Meeting an arginine-rich surface with greasy patches: a minibinder for a ComF family protein

How does a small protein hold on to a surface that is both strongly positive and partly greasy? That is the problem posed by this site on a ComF family protein from a Planctomycetaceae bacterium. Several arginines crowd around a few exposed nonpolar side chains. A binder must cover the nonpolar patches without leaving the charged and polar groups between them poorly matched. Nothing here is measured in a laboratory: structures and outcomes alike are computed, each effect being called from a structure prediction model's own rating of the interface.

Target sequence, which may be one domain of the full protein: MKFETVVCLGMYAGPLRKSLLSAKWSFSAVQMRSLAALLSSARFHELTDRPFDRIVPIPQHWRQRLVRNFNPASVIAHELAARLKVVCDVHSLRRIFRTRPQKRVSVTQRFANQSGALAVTHPPAVQGQRILIVDDVLTTGATCSEAARVLRAAGARACSVAVLARVLDHSA

Starting minibinder, 69 residues: SILEMLKEDVPISKEQLEHIINVFREFFPDDMDDVEEIYNNKDLSIDEKIILVKKALREIVARAIEAEN

The predicted pose of the binder on its target:
């Protein structure tokens, strides 16, 4: 994995899973902020024992953004940033989608572009920074690992992850 | 939603258009040449820019949907 540590509230199961699904289904920033506040309180020492310079949410997919301006990762990131007194950066890590064929690009690369490739669009903001990557759920860790990879390639000093819930067995 | 605002018969303000352009710059930076050319054209009124930019943005959406399928 391209990130060092993971901080989470609990497993993606039972009441936590139900609360997360409810918040996402209803596009409820209030419910999502409440869960993030619980994460920051219950894991305060884990979040403060290693200082972070910058909090970066996993960016929303373009289709979701055009339907509704609701990114659970951004809501969680803003709440954590306020409580930890750390910069929340919603601009440096983006999902880039290209709609036109690139004549010298393989079929595999075109399909990767369809999934919204992660890119750092402002490297000076992340250079030398200890970054906390935020998402709502950690499943395989592939998205957060790719985010950590591109952030480190842009000059980030270290990357860690905070999520509300994680899946222990990646059977899903 | 942005998709509703892009419909031909849905009026939008200059401020709404600028917001939508910024969202598209974020997600589709390599597909924005036509949009930027229209929006920066000093010979077009704001009403003409709104119509033409909305059309160009709808074309980006159509291509993005097609590319995902």
């Amino acid at each position: 994995m391209k990130f060092e540590t993971v901080v989470c509230l609990g497993m993606y199961a039972g009441p936590l899973r139900k609360s997360l699904l409810s918040a996402k289904w209803s596009f409820s920033a209030v419910q999502m902020r409440s869960l993030a506040a619980l994460l920051s309180s219950a894991r305060f020492h884990e979040l403060t024992d290693r200082p972070f310079d910058r909090i970066v949410p996993i960016p929303q997919h373009w289709r979701q953004r055009l339907v509704r301006n609701f990114n659970p990762a951004s809501v969680i990131a803003h709440e954590l940033a306020a409580r930890l007194k750390v910069v929340c950066d919603v601009h440096s890590l983006r999902r880039i989608f290209r709609t036109r064929p690139q004549k010298r690009v393989s079929v595999t690369q075109r399909f990767a572009n369809q999934s919204g490739a992660l890119a750092v669009t402002h490297p000076p903001a992340v250079q030398g920074q200890r970054i906390l990557i935020v998402d709502d759920v950690l499943t395989t860790g592939a998205t957060c690992s790719e985010a950590a990879r591109v952030l480190r390639a842009a000059g980030a000093r270290a990357c860690s992850v905070a999520v509300l819930a994680r899946v222990l067995d990646h059977s899903a | 939603s942005i998709l509703e605002m892009l419909k031909e018969d849905v009026p939008i303000s200059k401020e709404q258009l600028e917001h939508i352009i910024n969202v598209f710059r974020e997600f589709f930076p390599d597909d924005m040449d036509d949009v930027e050319e229209i929006y920066n054209n000093k010979d077009l009124s704001i009403d003409e820019k709104i119509i033409l930019v909305k059309k160009a943005l709808r074309e980006i959406v159509a291509r993005a949907i097609e590319a995902e399928n």

On the target, the site combines a helix carrying Trp62, Arg63, Arg65, Leu66 and Val67, a strand stretch with Arg94, Arg95 and Ile96, and loop residues including His61, Phe97, Arg98, Thr99 and Arg100. The binder meets it with its first, second and fourth helices and with the loop that follows helix 2. Each variant below is compared with the running best, which at first is the starting design.

1. What happens on helix 4 when the binder undergoes the substitution glutamate 68 to arginine? The glutamate hydrogen-bonds to target His61 and Trp62, packs against Trp62 and Phe97, and forms a salt bridge with target Arg63.
Prediction: the substitution is strongly deleterious, and the starting design remains the running best. The model settles on no trustworthy placement, so new contacts cannot be read. A likely reason is charge: arginine replaces an attraction to target Arg63 with a repulsion.

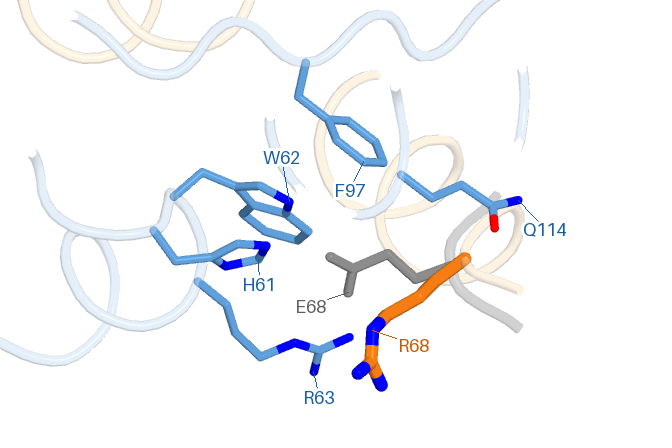
Glutamate 68 to arginine, laid onto the earlier design's pose, with the old side chain gray, the new one orange, and target residues His61, Trp62, Arg63, Phe97 and Gln114 blue. Dashes in these pictures mark polar contacts in a single prediction; some don't hold up in repeat predictions, and the text doesn't count them.

2. Can helix 1 accept isoleucine 2 to arginine? The isoleucine packs on target Leu66, while its backbone hydrogen-bonds with the backbone of that same residue.
Prediction: this variant is computed to be unfavorable, so the isoleucine stays. Arginine keeps both contacts and adds a side-chain hydrogen bond to the backbone of target Arg65. Elsewhere, the binder's Leu3 loses its backbone hydrogen bond with Leu66, and Ala64 and Ala67 lose their packing on Phe97, although Glu26 gains a salt bridge with target Arg65. The likely cost is a charged, polar side chain beside a nonpolar leucine.

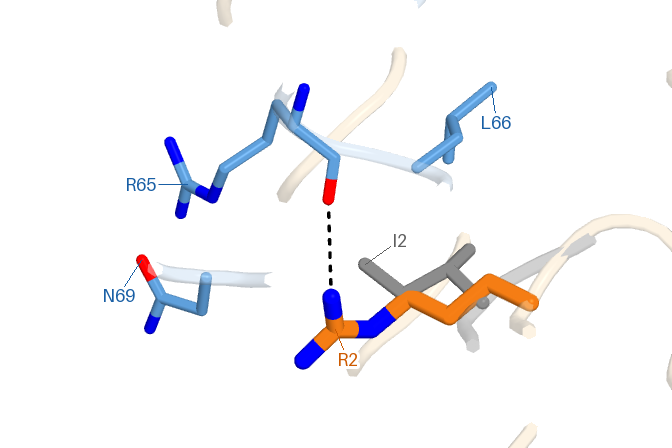
Isoleucine 2 to arginine, with target residues Arg65, Leu66 and Asn69.

3. What if the loop after helix 2 takes phenylalanine 28 to aspartate? The aromatic ring packs against target Trp62, Phe97 and Thr99.
Prediction: the effect is deleterious by a wide margin, and the running best is unchanged. Again the modelled complex is too uncertain for contacts to be described. Aspartate is small and charged, so it probably cannot replace a large nonpolar ring between two aromatic target residues.

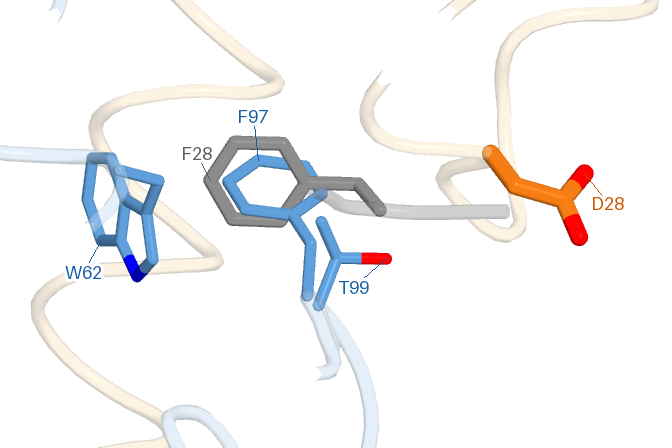
Phenylalanine 28 to aspartate, with target residues Trp62, Phe97 and Thr99.

4. Back at the start of helix 1, how does isoleucine 2 to phenylalanine fare? The residue being replaced is the one that packs on target Leu66 and pairs with its backbone.
Prediction: neutral, with no clear difference from the running best, which therefore keeps isoleucine. Phenylalanine preserves the backbone hydrogen bond and packs on both Arg65 and Leu66 of the target. Some packing on Phe97 passes from helix 4 to the binder's Phe27. One nonpolar side chain probably substitutes well enough for another here.

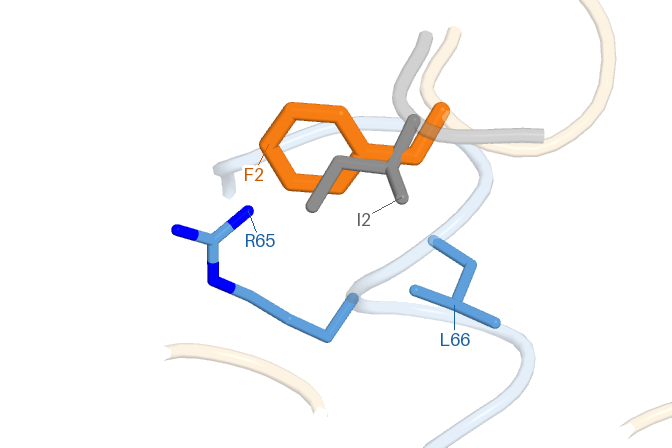
Isoleucine 2 to phenylalanine, with target residues Arg65 and Leu66.

5. Does a residue away from the interface matter? The substitution is lysine 7 to glycine, in the loop after helix 1, where the lysine makes no lasting contact with the target.
Prediction: beneficial. The variant becomes the running best, and glycine 7 is carried into everything that follows. The glycine touches nothing on the target either. Farther away, the binder's Phe27 now packs on Phe97 and its Ile65 on Trp62, while Ala64, Ala67 and Glu68 give up their packing on Phe97. These shifts accompany the gain but do not explain it.

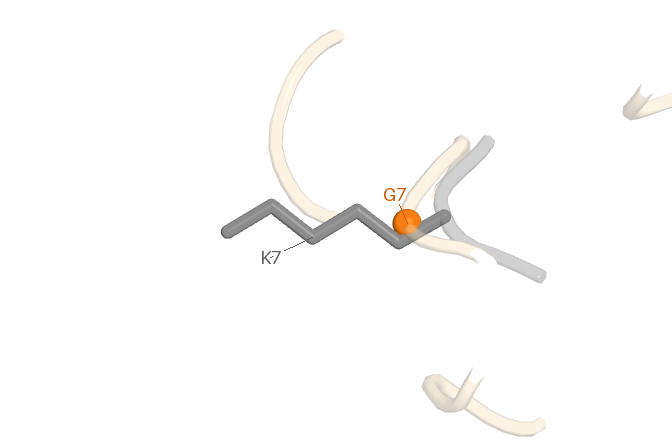
Lysine 7 to glycine, with no target residue close enough to be drawn.

6. In the loop after helix 2, what does aspartate 30 to phenylalanine do? The aspartate forms a salt bridge with target Arg98.
Prediction: the substitution is computed to be favorable, and the running best now carries both glycine 7 and phenylalanine 30. The salt bridge is gone; in its place the new ring packs on Ile96 and Arg98. A plausible reading is that a large nonpolar side chain covers the isoleucine while still resting against the arginine, which is worth more here than the charge pair.

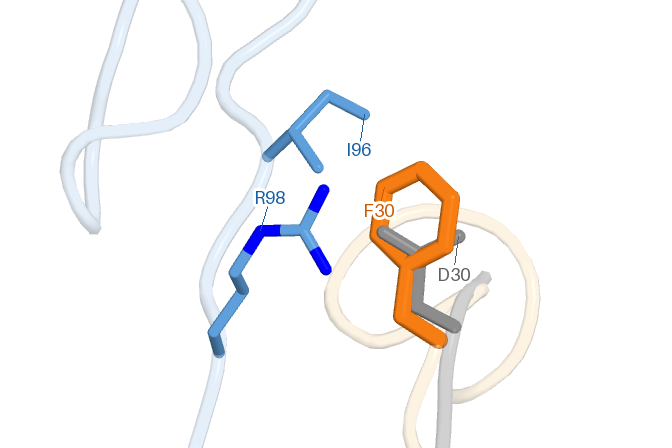
Aspartate 30 to phenylalanine, with target residues Ile96 and Arg98.

7. Would helix 4 do better with arginine 63 to tyrosine? The binder's arginine hydrogen-bonds to target Thr99 and packs on Thr99 and Arg100, though its positive charge lies close to that of Arg100.
Prediction: strongly deleterious, so the arginine is kept. Tyrosine still packs on Thr99 but has neither the hydrogen bond nor the packing on Arg100. Removing the like charges does not rescue the variant; the lost polar contact probably matters more.

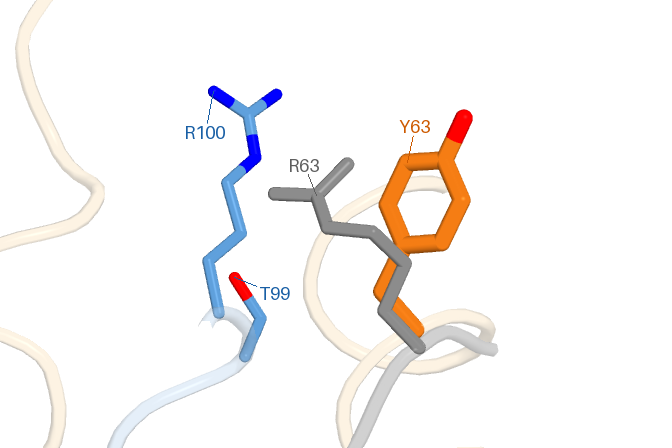
Arginine 63 to tyrosine, with target residues Thr99 and Arg100.

8. On helix 2, is the charge of glutamate 26 needed, or will glutamate 26 to valine serve? In the running best, the glutamate packs on target Arg94 and forms a salt bridge with it.
Prediction: about even with the running best, a neutral result that leaves glutamate in place. Valine gives up the salt bridge but still packs on Arg94, and the binder's His19 gains a hydrogen bond to target Arg65. The retained packing may be enough to offset the missing charge pair.

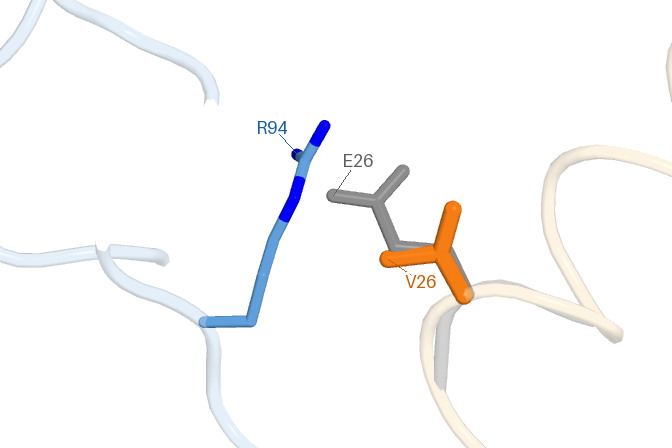
Glutamate 26 to valine, with target residue Arg94.

9. Is any nonpolar side chain enough at position 28, as in phenylalanine 28 to methionine? The ring in question packs against target Trp62, Phe97 and Thr99.
Prediction: this variant is highly unfavorable, and phenylalanine remains. Methionine still packs on Trp62 and Phe97 but not on Thr99. Nearby, the binder's Arg63 loses its hydrogen bond to Thr99, Val61 loses Trp62, and packing on Phe97 shifts from Phe27 to helix 4. Since methionine is nonpolar too, the aromatic ring itself is probably what suits this spot.

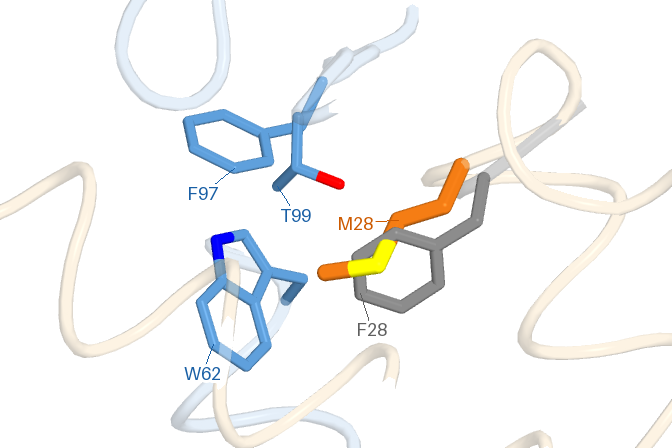
Phenylalanine 28 to methionine, with target residues Trp62, Phe97 and Thr99.

10. What does one extra carbon do in aspartate 31 to glutamate? In the loop after helix 2, the aspartate side chain hydrogen-bonds to both the side chain and the backbone of target Thr99, and packs on it.
Prediction: deleterious, with the running best retained. Yet every listed contact survives, and glutamate even adds a salt bridge with target Arg100. The contacts therefore do not account for the loss; perhaps the longer side chain simply fits less comfortably.

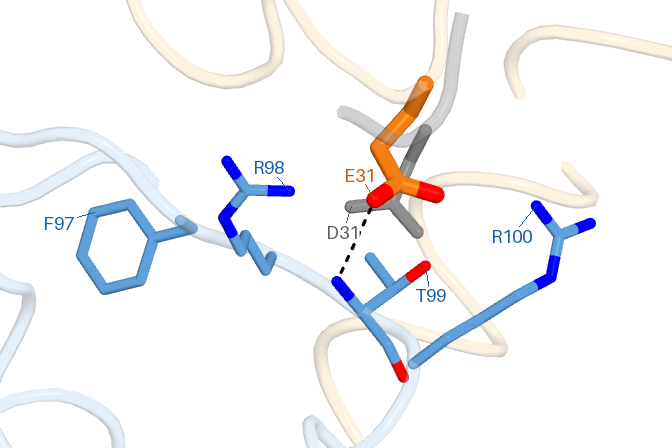
Aspartate 31 to glutamate, with target residues Phe97, Arg98, Thr99 and Arg100.

11. Could a polar ring work at the start of helix 1, through isoleucine 2 to histidine? The isoleucine still packs on target Leu66 and shares a backbone hydrogen bond with it.
Prediction: the substitution is computed to be unfavorable and is not carried forward. Histidine retains both of those contacts and gains a hydrogen bond to Arg65. As with arginine at this position, an added polar contact does not compensate, probably because the side chain beside Leu66 is better nonpolar.

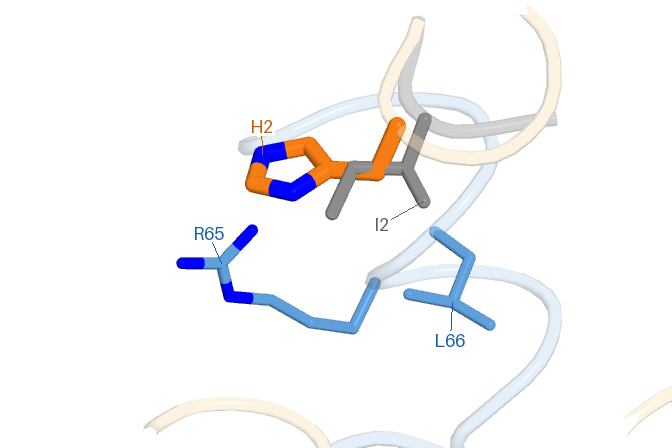
Isoleucine 2 to histidine, with target residues Arg65 and Leu66.

12. What follows from methionine 5 to glutamate, on helix 1 but without a steady contact to the target?
Prediction: deleterious, so methionine stays. Glutamate makes no steady target contact either, and the one recorded change is a gain: the binder's Leu3 now packs on target Val67. Nothing at the interface explains the decline.

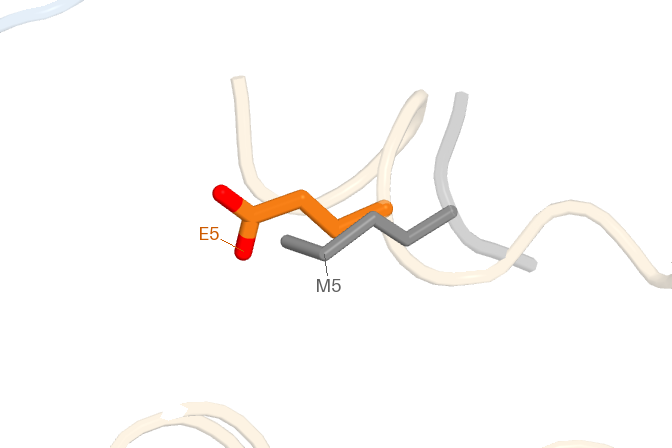
Methionine 5 to glutamate, with no target residue close enough to be drawn.

13. Can helix 2 tolerate phenylalanine 24 to proline? The phenylalanine packs on target Leu66.
Prediction: severely deleterious, and the running best holds. The model gives no reliable placement from which to read contacts. Proline fits poorly within a helix, so the damage may come from disturbing the binder's shape as much as from losing the aromatic side chain.

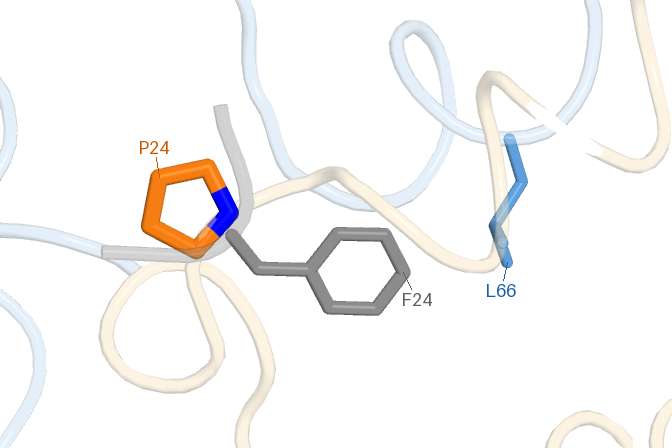
Phenylalanine 24 to proline, with target residue Leu66.

14. If arginine is one test of position 68, what does glutamate 68 to leucine reveal? In the running best, the glutamate hydrogen-bonds to target His61 and Trp62, packs on Trp62, and pairs with target Arg63.
Prediction: unfavorable, though less severely than arginine, and glutamate is retained. Leucine packs on target Arg63 and Phe97 but forms none of the polar contacts. Phe27 also loses its packing on Phe97, and Val61 and Ile65 lose theirs on Trp62. The missing negative charge and hydrogen bonds are the likely cause.

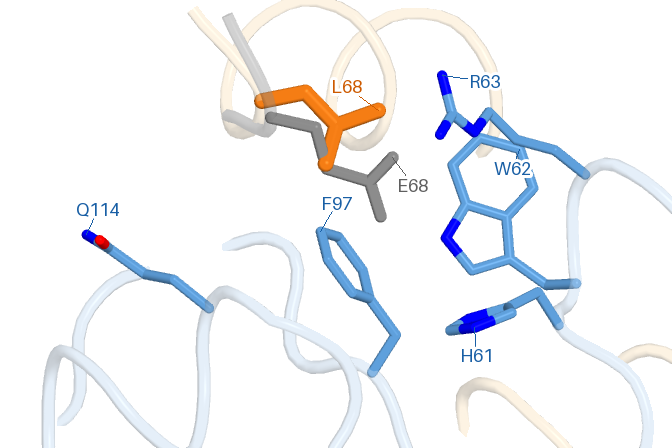
Glutamate 68 to leucine, with target residues His61, Trp62, Arg63, Phe97 and Gln114.

15. Does more reach help on helix 2, with valine 23 to tyrosine? The small valine packs on target Arg65.
Prediction: strongly deleterious; valine stays in the running best. On paper tyrosine does more, packing on Arg65 and Leu66 and hydrogen-bonding to the backbone of Trp62. The likely difficulty is size, with a bulky ring forced into a place that suits a small side chain.

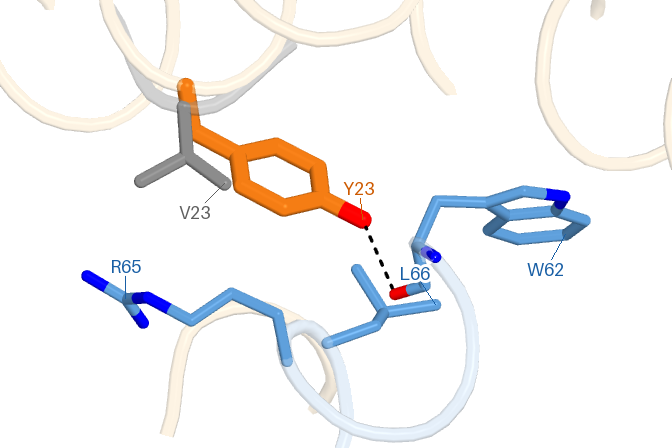
Valine 23 to tyrosine, with target residues Trp62, Arg65 and Leu66.

16. Must position 27 be aromatic, or will phenylalanine 27 to isoleucine do? On helix 2, the phenylalanine packs on target Trp62, Arg65 and Phe97, and its backbone hydrogen-bonds with that of Phe97.
Prediction: the variant is deleterious and is set aside. Isoleucine keeps the backbone bond and the packing on Trp62 and Arg65, but exchanges Phe97 for Leu66. Ala64 and Ala67 take up packing on Phe97, and Glu26 gains a salt bridge with Arg65, without making up the difference. A smaller, non-aromatic side chain probably covers the aromatic patch less well.

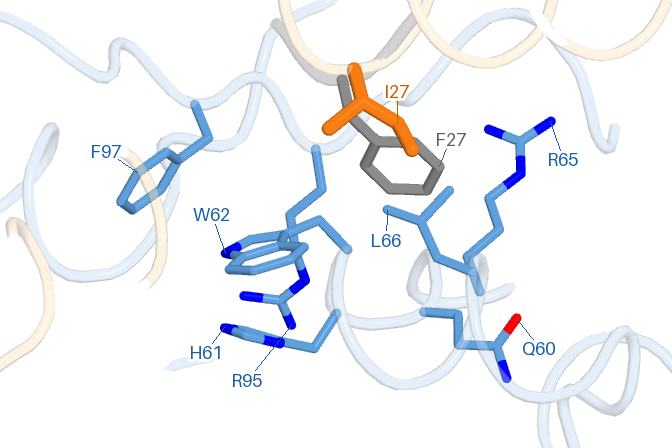
Phenylalanine 27 to isoleucine, with target residues Gln60, His61, Trp62, Arg65, Leu66, Arg95 and Phe97.

17. What does an aromatic side chain do at position 26, in glutamate 26 to tyrosine? The glutamate packs on target Arg94 and forms a salt bridge with it.
Prediction: neutral, so the running best is left as it is. Tyrosine packs on Arg94, and its backbone hydrogen-bonds to that residue. His19 gains a hydrogen bond to Arg65, and Phe27 packs on His61. As with valine, continued packing on Arg94 may balance the lost salt bridge.

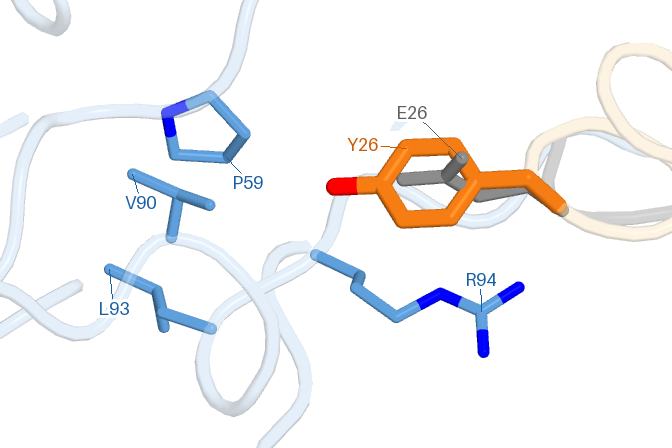
Glutamate 26 to tyrosine, with target residues Pro59, Val90, Leu93 and Arg94.

The overall best design is the starting minibinder with lysine 7 to glycine and aspartate 30 to phenylalanine. Together they give a computed interface rated far better than the starting one.

Final design: SILEMLGEDVPISKEQLEHIINVFREFFPFDMDDVEEIYNNKDLSIDEKIILVKKALREIVARAIEAEN

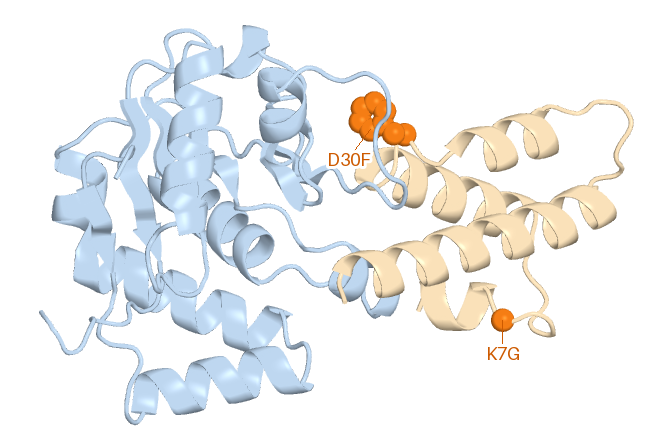
The whole final complex, with the target pale blue, the binder pale orange, and the side chains that differ from the start shown as orange spheres.

What does this target want from a binder? The predictions favor aromatic side chains at the center: phenylalanine 28 against Trp62, Phe97 and Thr99, where neither aspartate nor methionine suffices, and phenylalanine 27 beside it, where isoleucine falls short. Phenylalanine 30 extends this cover to Ile96 and Arg98, and is favored over a salt bridge. Near Leu66, position 2 favors a nonpolar side chain, isoleucine or phenylalanine, over arginine or histidine. Position 23 favors small valine over bulky tyrosine, and position 24 should not be proline.

Polar groups matter in particular places. Glutamate 68 answers target Arg63, His61 and Trp62, and a positive charge there is especially to be avoided. Arginine 63 is favored for its contacts with Thr99 and Arg100 despite the nearby like charge, and aspartate 31 is favored over glutamate for reasons the contacts leave open. Position 26 is more forgiving: glutamate, valine and tyrosine all pack on Arg94 with similar predicted results. So not every arginine needs a charged partner, and an added hydrogen bond or salt bridge is no guarantee of a better prediction. Finally, positions 5 and 7 show that residues without steady target contact can still shift the outcome: methionine is favored over glutamate at one and glycine over lysine at the other, with the cause unresolved in both cases.